Side-chain swaps in a minibinder for an EF0163 family protein

The target is an EF0163 family protein from Enterococcus faecalis.

Target sequence: TDFSLSESDSKAFSEERTRDTVSETTETSVKEMKVNNKELLQSFGEAYANYSSINDRNEKLKKLMTAECIKKNGIDVKTAVQLSSEGNVETVYQSGDNKYAVILTCKQSGRTIRVLLLASVKDGKISEMTYNTIKQEY

Starting binder sequence: NEYEYIFEYEVDQMFDVLNALQDVIKKAQKGEETVEAVESNLKAYQFAFANFKRNMKKLAEEDPALIGATEKAVAFFQEQGEINEGLYLELKGQ

The predicted pose of the binder on its target:
């Protein structure tokens, strides 16, 4: 009877130690990746909300995006367009595995607009994105 | 309504991009700007127009009353893009 309890405790302890070690390692890696990705998306949103020109915006964005995403979205293209933006990141939301939604409120050319950035992350960089003007939800 | 507000914003932005391209082309025709600058601004227009088209499709789906306006706006900026690309090619060929 006493040995049965000891055997159960030893088996449970061994299983918990093995699962805890694997779970802790996996959980720690996932936590670090999630924290890094949210910091990335915060910076990405800040760059899209706050800039003195499109060229200024694009120089900030290049540091946060994969080469393919830069090219697909024309972030490496210079332009004479004189547009500035002042705004805030309202929300960074994880919508799926490596998929995020960022809500911005911006003032541009006398208009207050709300923007939804939909983004994917690969290896710590924005790998896909769309820029969407959305309702104010009032 | 809010969909009309978004439509007006998107159109205003496309006009800003178009005006910048037209100004760079005019300067290049006078020898006051490079053909490379025209090419860069034409590419910027093309990227902006692709995004514009996507947003116009979404607006028309969300507010069917805007179908006519969005179609006319897309057609207008498509035509302007073709005209200005032609001017770029003339400058490049010189």
């Amino acid at each position: 009877t006493d040995f049965s309890l000891s055997e159960s405790d030893s088996k449970a302890f061994s299983e918990e130690r093995t699962r805890d070690t694997v779970s802790e390692t996996t959980e720690t890696s996932v936590k670090e990746m999630k924290v890094n990705n949210k910091e990335l998306l915060q910076s990405f949103g800040e760059a899209y909300a706050n800039y003195s020109s499109i060229n200024d915006r694009n120089e900030k964005l290049k540091k946060l995006m994969t080469a393919e995403c830069i090219k697909k979205n024309g972030i490496d293209v210079k332009t004479a367009v004189q547009l500035s933006s002042e705004g805030n990141v309202e929300t960074v939301y994880q919508s799926g595995d490596n998929k995020y939604a960022v809500i911005l409120t911006c003032k541009q050319s006398g208009r207050t607009i709300r923007v939804l950035l939909l983004a994917s992350v690969k290896d710590g960089k924005i790998s896909e994105m769309t820029y969407n003007t959305i309702k104010q939800e009032y | 309504n809010e969909y009309e507000y978004i439509f007006e914003y998107e159109v205003d932005q496309m006009f800003d991009v178009l005006n910048a391209l037209q100004d760079v082309i005019k300067k290049a025709q006078k020898g006051e700007e490079t053909v490379e600058a025209v090419e860069s601004n034409l590419k910027a227009y093309q990227f902006a127009f692709a995004n514009f088209k996507r947003n116009m499709k979404k607006l028309a789906e969300e507010d069917p009353a805007l179908i006519g306006a969005t179609e006319k706006a897309v057609a207008f900026f498509q035509e302007q893009g073709e005209i200005n690309e032609g001017l770029y090619l003339e400058l490049k060929g010189q």

All structures here are computed models, and every verdict on binding is a prediction drawn from them, not a measurement.

1. The first round makes the swap S40W, and predicted binding is far weaker than for the starting design, which remains the parent. S40, in the binder's second helix, hydrogen-bonds to the backbone of target K78. With tryptophan, the binder cannot be placed reliably, perhaps because the bulky ring does not fit where a small hydroxyl meets the target's loop.

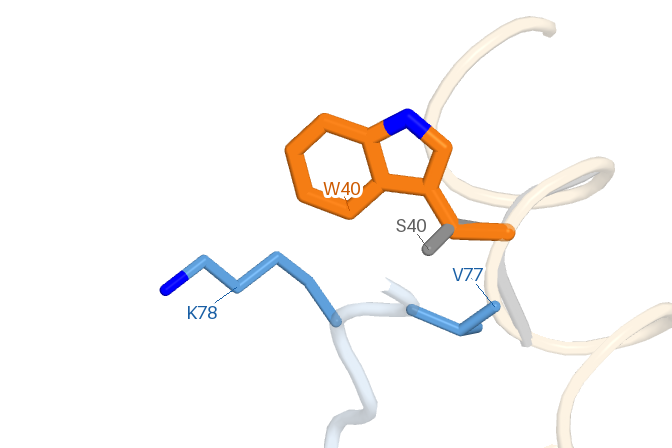
S40W near target V77 and K78, overlaid on the parent's pose, with the old side chain gray, the new one orange and target residues blue. Each close-up shows one of several predicted models, with close polar atoms joined by dashes; a bond that most other predictions lack is treated as absent in the text.

2. F47D and N51S together make predicted binding much weaker, and both are discarded. Binder F47 lies across target K72, N73, G74 and V77, while N51 only grazes target Y131. The variant has no dependable pose. Replacing a broad aromatic face with a small charged group is a plausible cause, though the swaps are not tested separately.

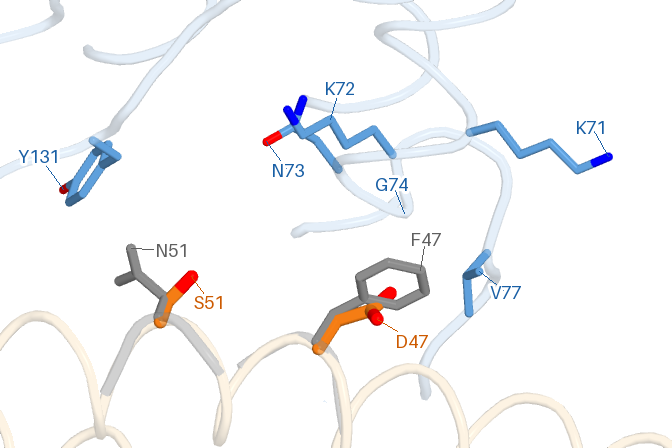
F47D and N51S overlaid on the parent's pose, with target K71 to G74, V77 and Y131.

3. With D16E, predicted binding is stronger, and the variant becomes the parent. D16, in the binder's first helix, has no lasting contact with the target, whereas E16 rests against target L83. The charge is unchanged, so the gain probably comes from the extra methylene bringing the side chain within reach of the leucine.

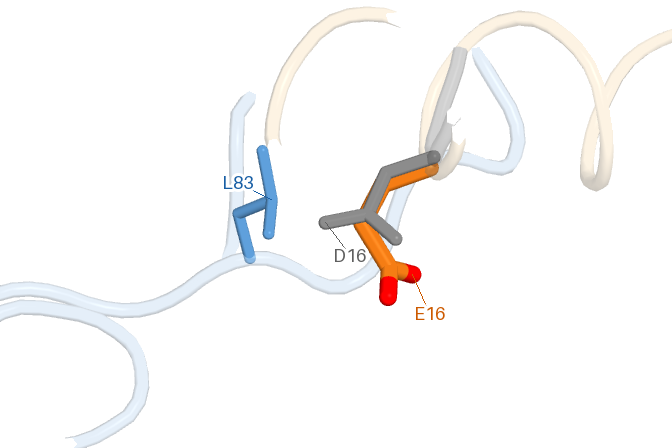
D16E beside target L83.

4. Pairing Y5H with N51L weakens predicted binding, so the parent stays. Binder Y5 leans on target R111 and hydrogen-bonds to the backbone of T112, but the shorter histidine hardly reaches either. In this parent, N51 touches and hydrogen-bonds to target Y131, which leucine merely brushes. Either loss could account for the decline.

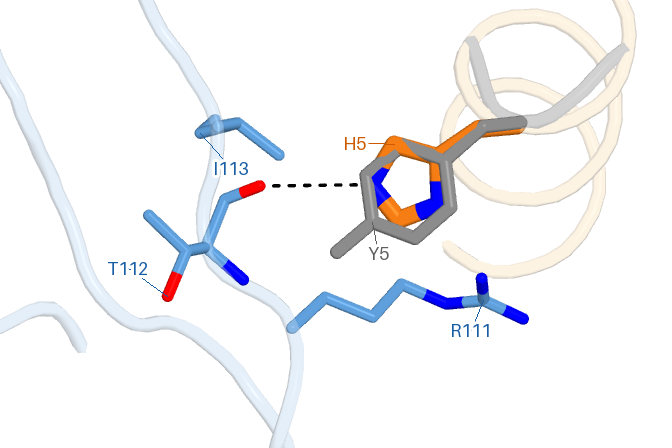
Y5H with target R111, T112 and I113.

5. Y9F leaves predicted binding about the same and is not kept. Phenylalanine preserves the first helix's contacts with target Q108, R111 and I113, while giving up the hydrogen bond to Q108 and the contact with T133. The tyrosine hydroxyl therefore seems to add little on balance.

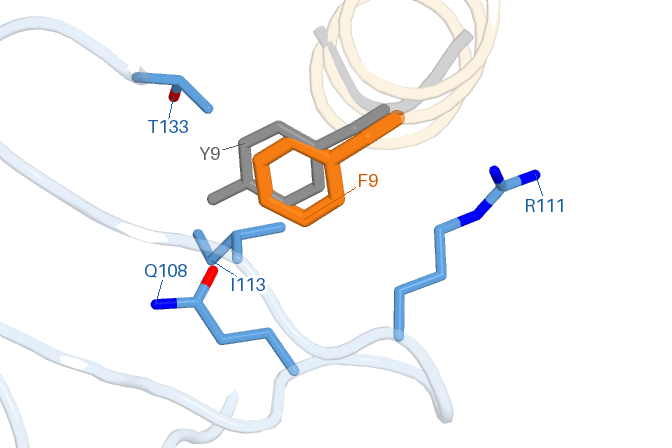
Y9F among target Q108, R111, I113 and T133.

6. Predicted binding is essentially unchanged by E2D, and the parent is retained. Near the binder's N-terminus, E2 lies against target K135 and Q136, whereas aspartate reaches only K135. An acidic group beside the lysine may be sufficient here.

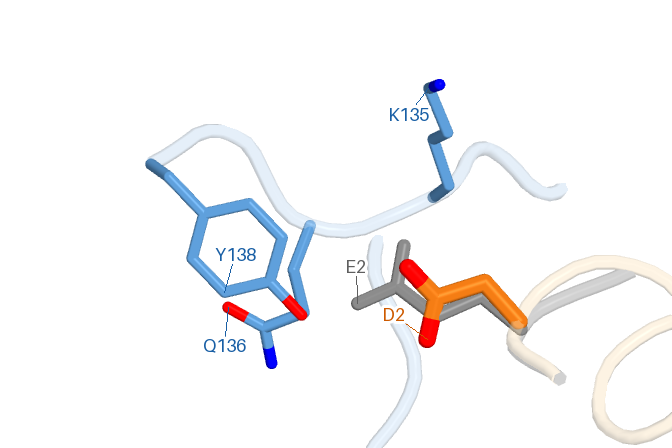
E2D near target K135, Q136 and Y138.

7. This round combines Y5F with V24F, giving far weaker predicted binding, and neither is carried forward. F5 keeps target R111 and adds I113, but has no hydroxyl to bond to the T112 backbone. F24 presses against target A80, which valine scarcely met. Binder D12 and A44 gain contact with target R111 and T79 respectively, while binder Y9 loses R111. The missing hydrogen bond or crowding by F24 may outweigh the additions.

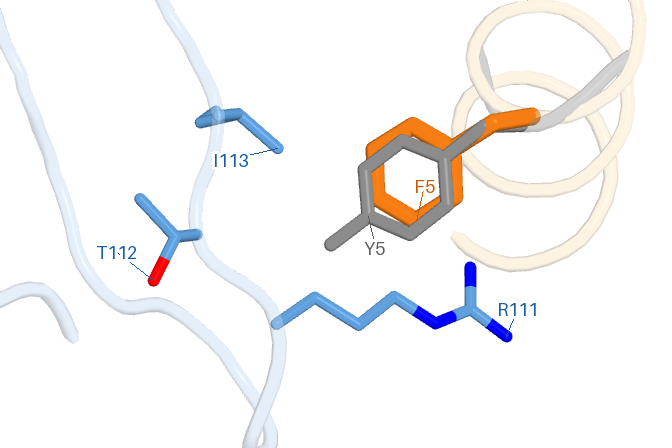
Y5F with target R111, T112 and I113.

8. V17A sharply weakens predicted binding and is dropped. V17, in the binder's first helix, makes a nonpolar contact with target V81, and the alanine variant yields no reliable complex. The valine's methyl groups probably fill space that helps seat the helix.

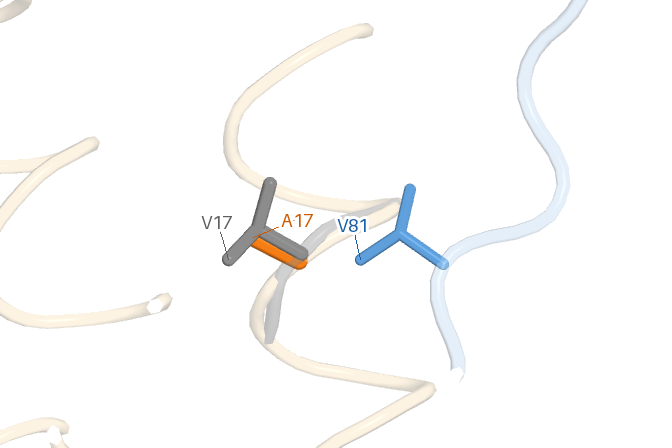
V17A beside target V81, overlaid on the parent's pose.

9. After N41T, predicted binding is much weaker, and asparagine stays. Binder N41 rests on target T79 and hydrogen-bonds both to it and to the A80 backbone. Threonine keeps only the bond to A80. Binder A20 also loses target A80, and S40 its bond to target K78, suggesting that a shorter, β-branched side chain unsettles the hold on this whole loop.

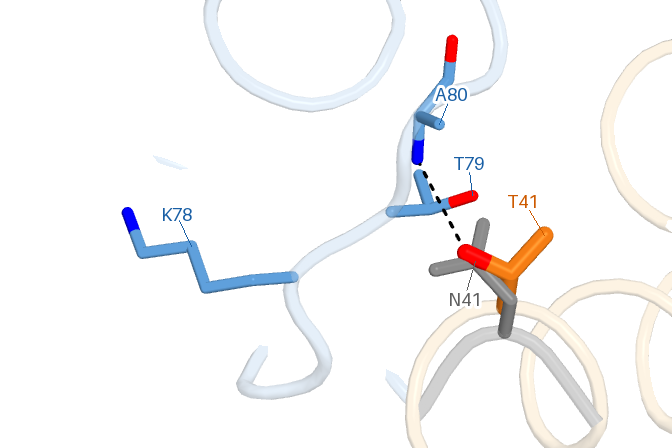
N41T against target K78, T79 and A80.

10. R54M gives far weaker predicted binding and is set aside. Binder R54 only skims target N132 in this parent, although in the starting model it meets T130 and the Y131 backbone. Methionine finds no stable partner, and the binder shifts position. Arginine's charge or hydrogen bonding may help orient the helix, but the parent's faint contact does not explain so large a loss.

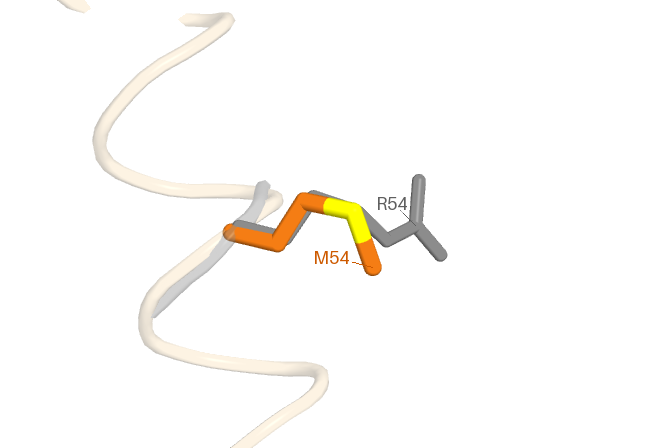
R54M with the parent binder overlaid on the new pose, and no target residue near enough to be drawn.

11. With A44F and N55Q, predicted binding is stronger, and both enter the parent. Binder A44 hardly meets target V77 and T79, whereas F44 reaches target I54, T79 and V81, a largely nonpolar patch suited to an aromatic ring. Q55 exchanges asparagine's contact with target N132 for a hydrogen bond to the Y131 backbone. Binder K43 and N51 lose contact with target V77 and Y131 respectively. Either swap, or both, could supply the gain.

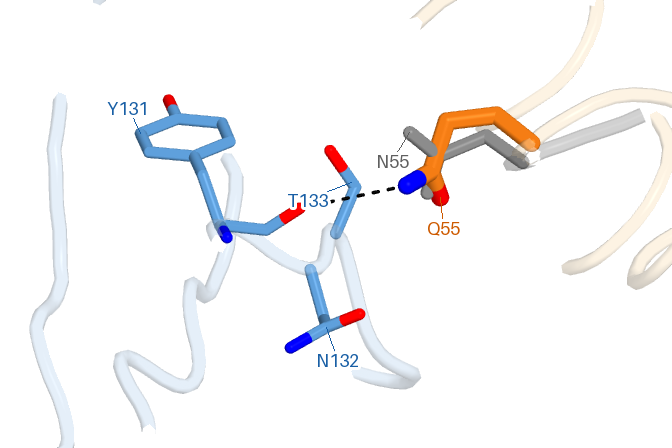
N55Q alongside target Y131, N132 and T133.

12. Predicted binding becomes much weaker with Q55Y, so glutamine is retained. Both side chains hydrogen-bond to the backbone of target Y131, and the contacts therefore do not explain the result. A large, rigid ring may fit this strand less well than a flexible amide.

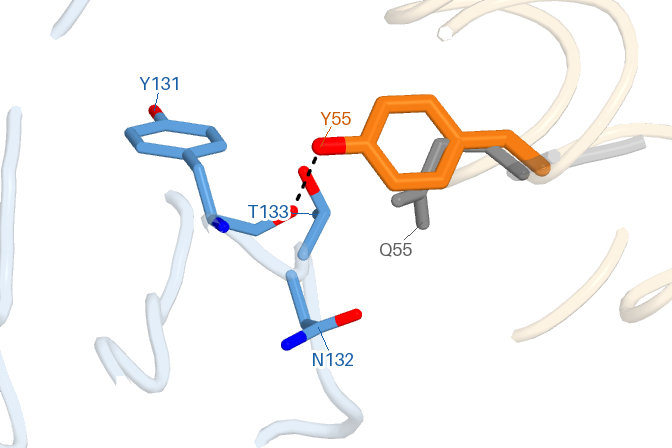
Q55Y alongside target Y131, N132 and T133.

13. Y9H strengthens predicted binding and joins the parent. Histidine keeps the hydrogen bond to target Q108 and the contacts with Q108, R111 and I113, but leaves T133. Elsewhere, binder K43 regains target V77 and Q55 bonds to the target's T133 backbone, while binder E8 loses a salt bridge with R111. Since phenylalanine made no real difference, a smaller ring that still hydrogen-bonds may let the helices settle more favorably.

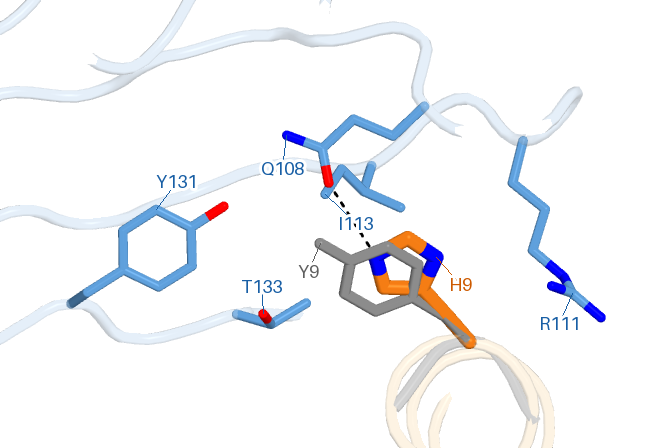
Y9H among target Q108, R111, I113, Y131 and T133.

14. E8T and F44V together produce far weaker predicted binding, and the parent stands. Binder E8 is only marginally in touch with target R111, while F44 covers target I54, T79 and V81. No trustworthy pose emerges for the variant. Valine's inability to span that patch is the likelier cause, though E8T may contribute.

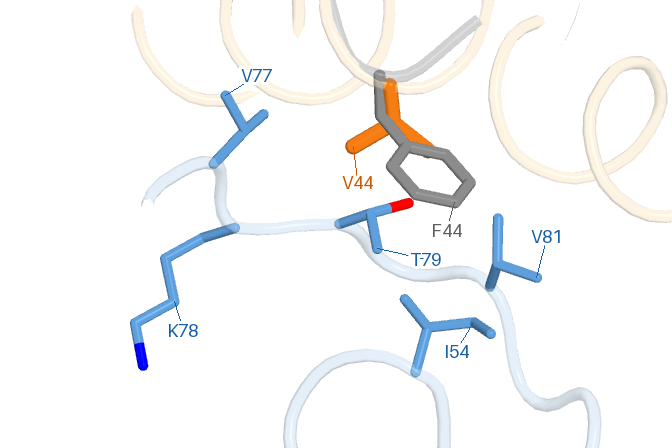
F44V overlaid on the parent's pose, with target I54, V77, K78, T79 and V81.

15. F47Y makes little difference to predicted binding and is not adopted. Tyrosine preserves the ring's contacts with target N73, G74 and V77 and adds a hydrogen bond to the K71 backbone. That bond may only repay the cost of drawing the hydroxyl out of water.

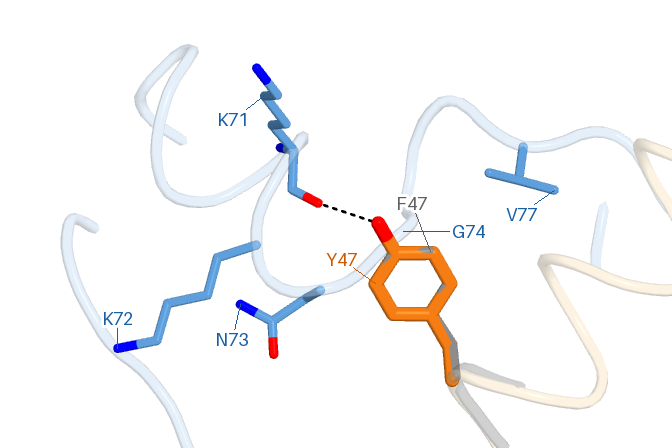
F47Y against target K71 to G74 and V77.

16. For E2I, predicted binding is weaker, and glutamate stays. In this parent, E2 contacts target K135 and hydrogen-bonds to the Q136 backbone, while isoleucine keeps only K135. Aspartate also lacked the Q136 contact without evident cost, so losing the negative charge beside the lysine is the more consistent explanation.

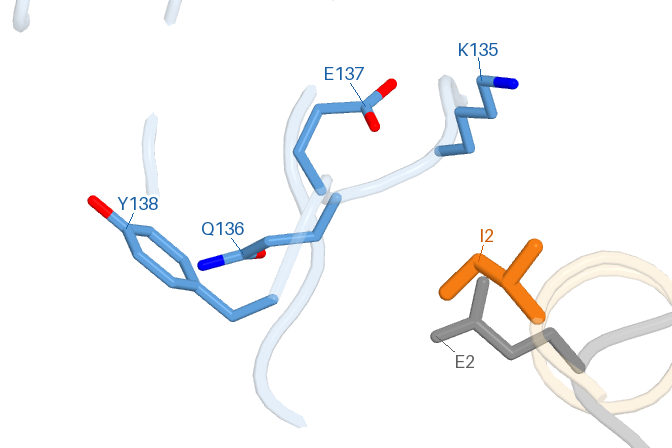
E2I near target K135, Q136, E137 and Y138.

17. V24L leaves predicted binding roughly level, and the parent is unchanged. Leucine extends from the binder's first helix to lie against target A80, which valine only brushes. The added contact may be too small and peripheral to matter.

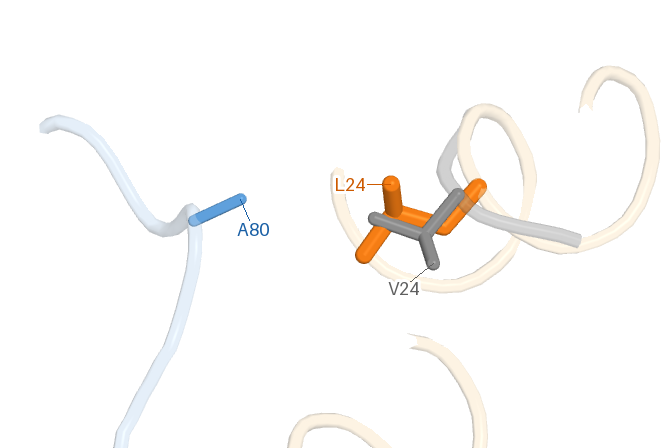
V24L beside target A80.

18. With N41D, predicted binding stays about the same, and the swap is not kept. Aspartate reproduces the contact with target T79 and the hydrogen bonds to T79 and the A80 backbone, while binder F47 picks up target K72. Set beside the threonine result, this suggests that the shape and hydrogen bonding shared by asparagine and aspartate matter more than charge.

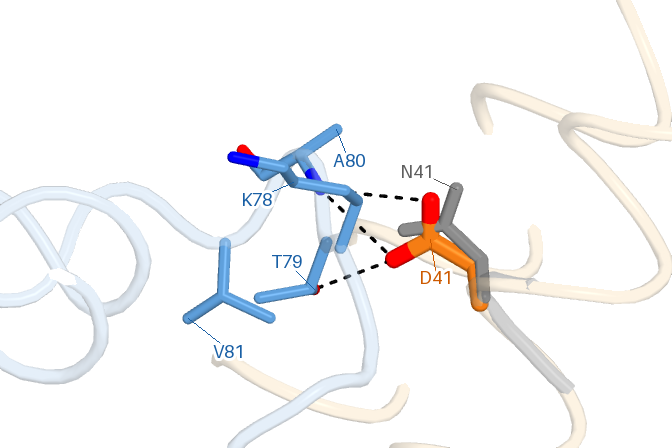
N41D against target K78, T79, A80 and V81.

19. E8D has no appreciable effect on predicted binding, so the parent is retained. Either acid only grazes target R111, which may explain why length matters little. Binder Y3 gains a hydrogen bond to target K135 and F47 a contact with target K72, without a net benefit.

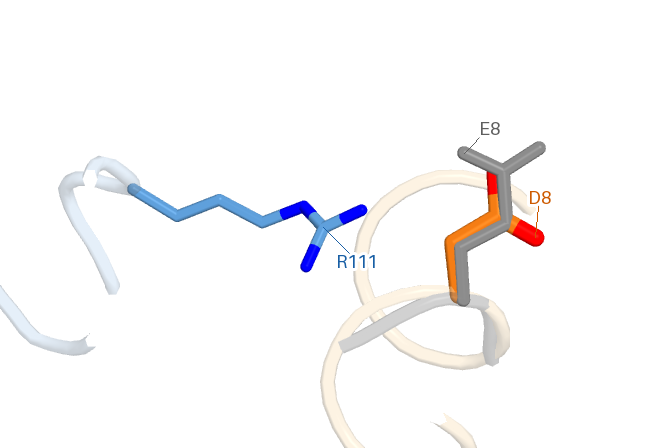
E8D near target R111.

The best design overall is the parent from round 13, carrying Y9H, D16E, A44F and N55Q. Its predicted binding is far stronger than that of the starting design, and its interface is modelled with confidence.

Final binder sequence: NEYEYIFEHEVDQMFEVLNALQDVIKKAQKGEETVEAVESNLKFYQFAFANFKRQMKKLAEEDPALIGATEKAVAFFQEQGEINEGLYLELKGQ

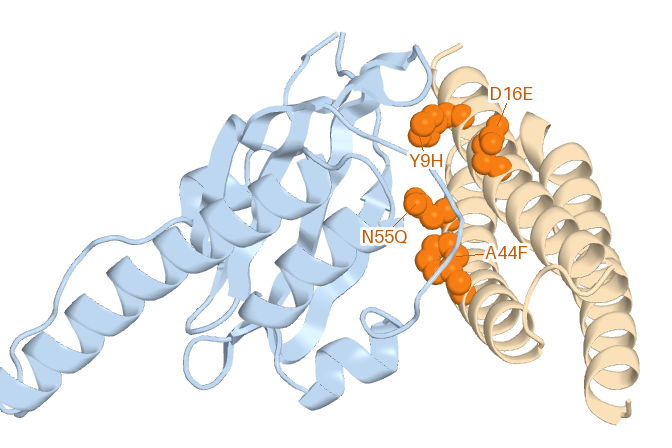
The final complex, with the target pale blue, the binder pale orange and side chains that differ from the start as orange spheres.

Along the target's loop from V77 to V81, the predictions favor close nonpolar contact alongside well-fitted hydrogen bonds. On the binder, this means valine rather than alanine at 17, a small serine at 40, and asparagine or aspartate at 41. Phenylalanine or tyrosine suits position 47. Phenylalanine also appears to suit position 44, although it was only ever changed alongside another swap. Glutamate at 16 extends the interface to target L83.

Along the target's strands and the adjoining K135, the predictions favor side chains with polar groups: an acid at binder position 2, histidine at 9, arginine at 54 and glutamine at 55. Tyrosine at 5 is probably preferred too, on evidence from paired swaps. Binder I6, E10, D12 and K58 also contact this region but are untested.

The predictions disfavor tryptophan at 40, tyrosine at 55, threonine at 41, nonpolar replacements at 2 and 54, and probably small side chains at 44 and 47. An extra contact or hydrogen bond, as at 24 or 47, does not by itself ensure stronger predicted binding.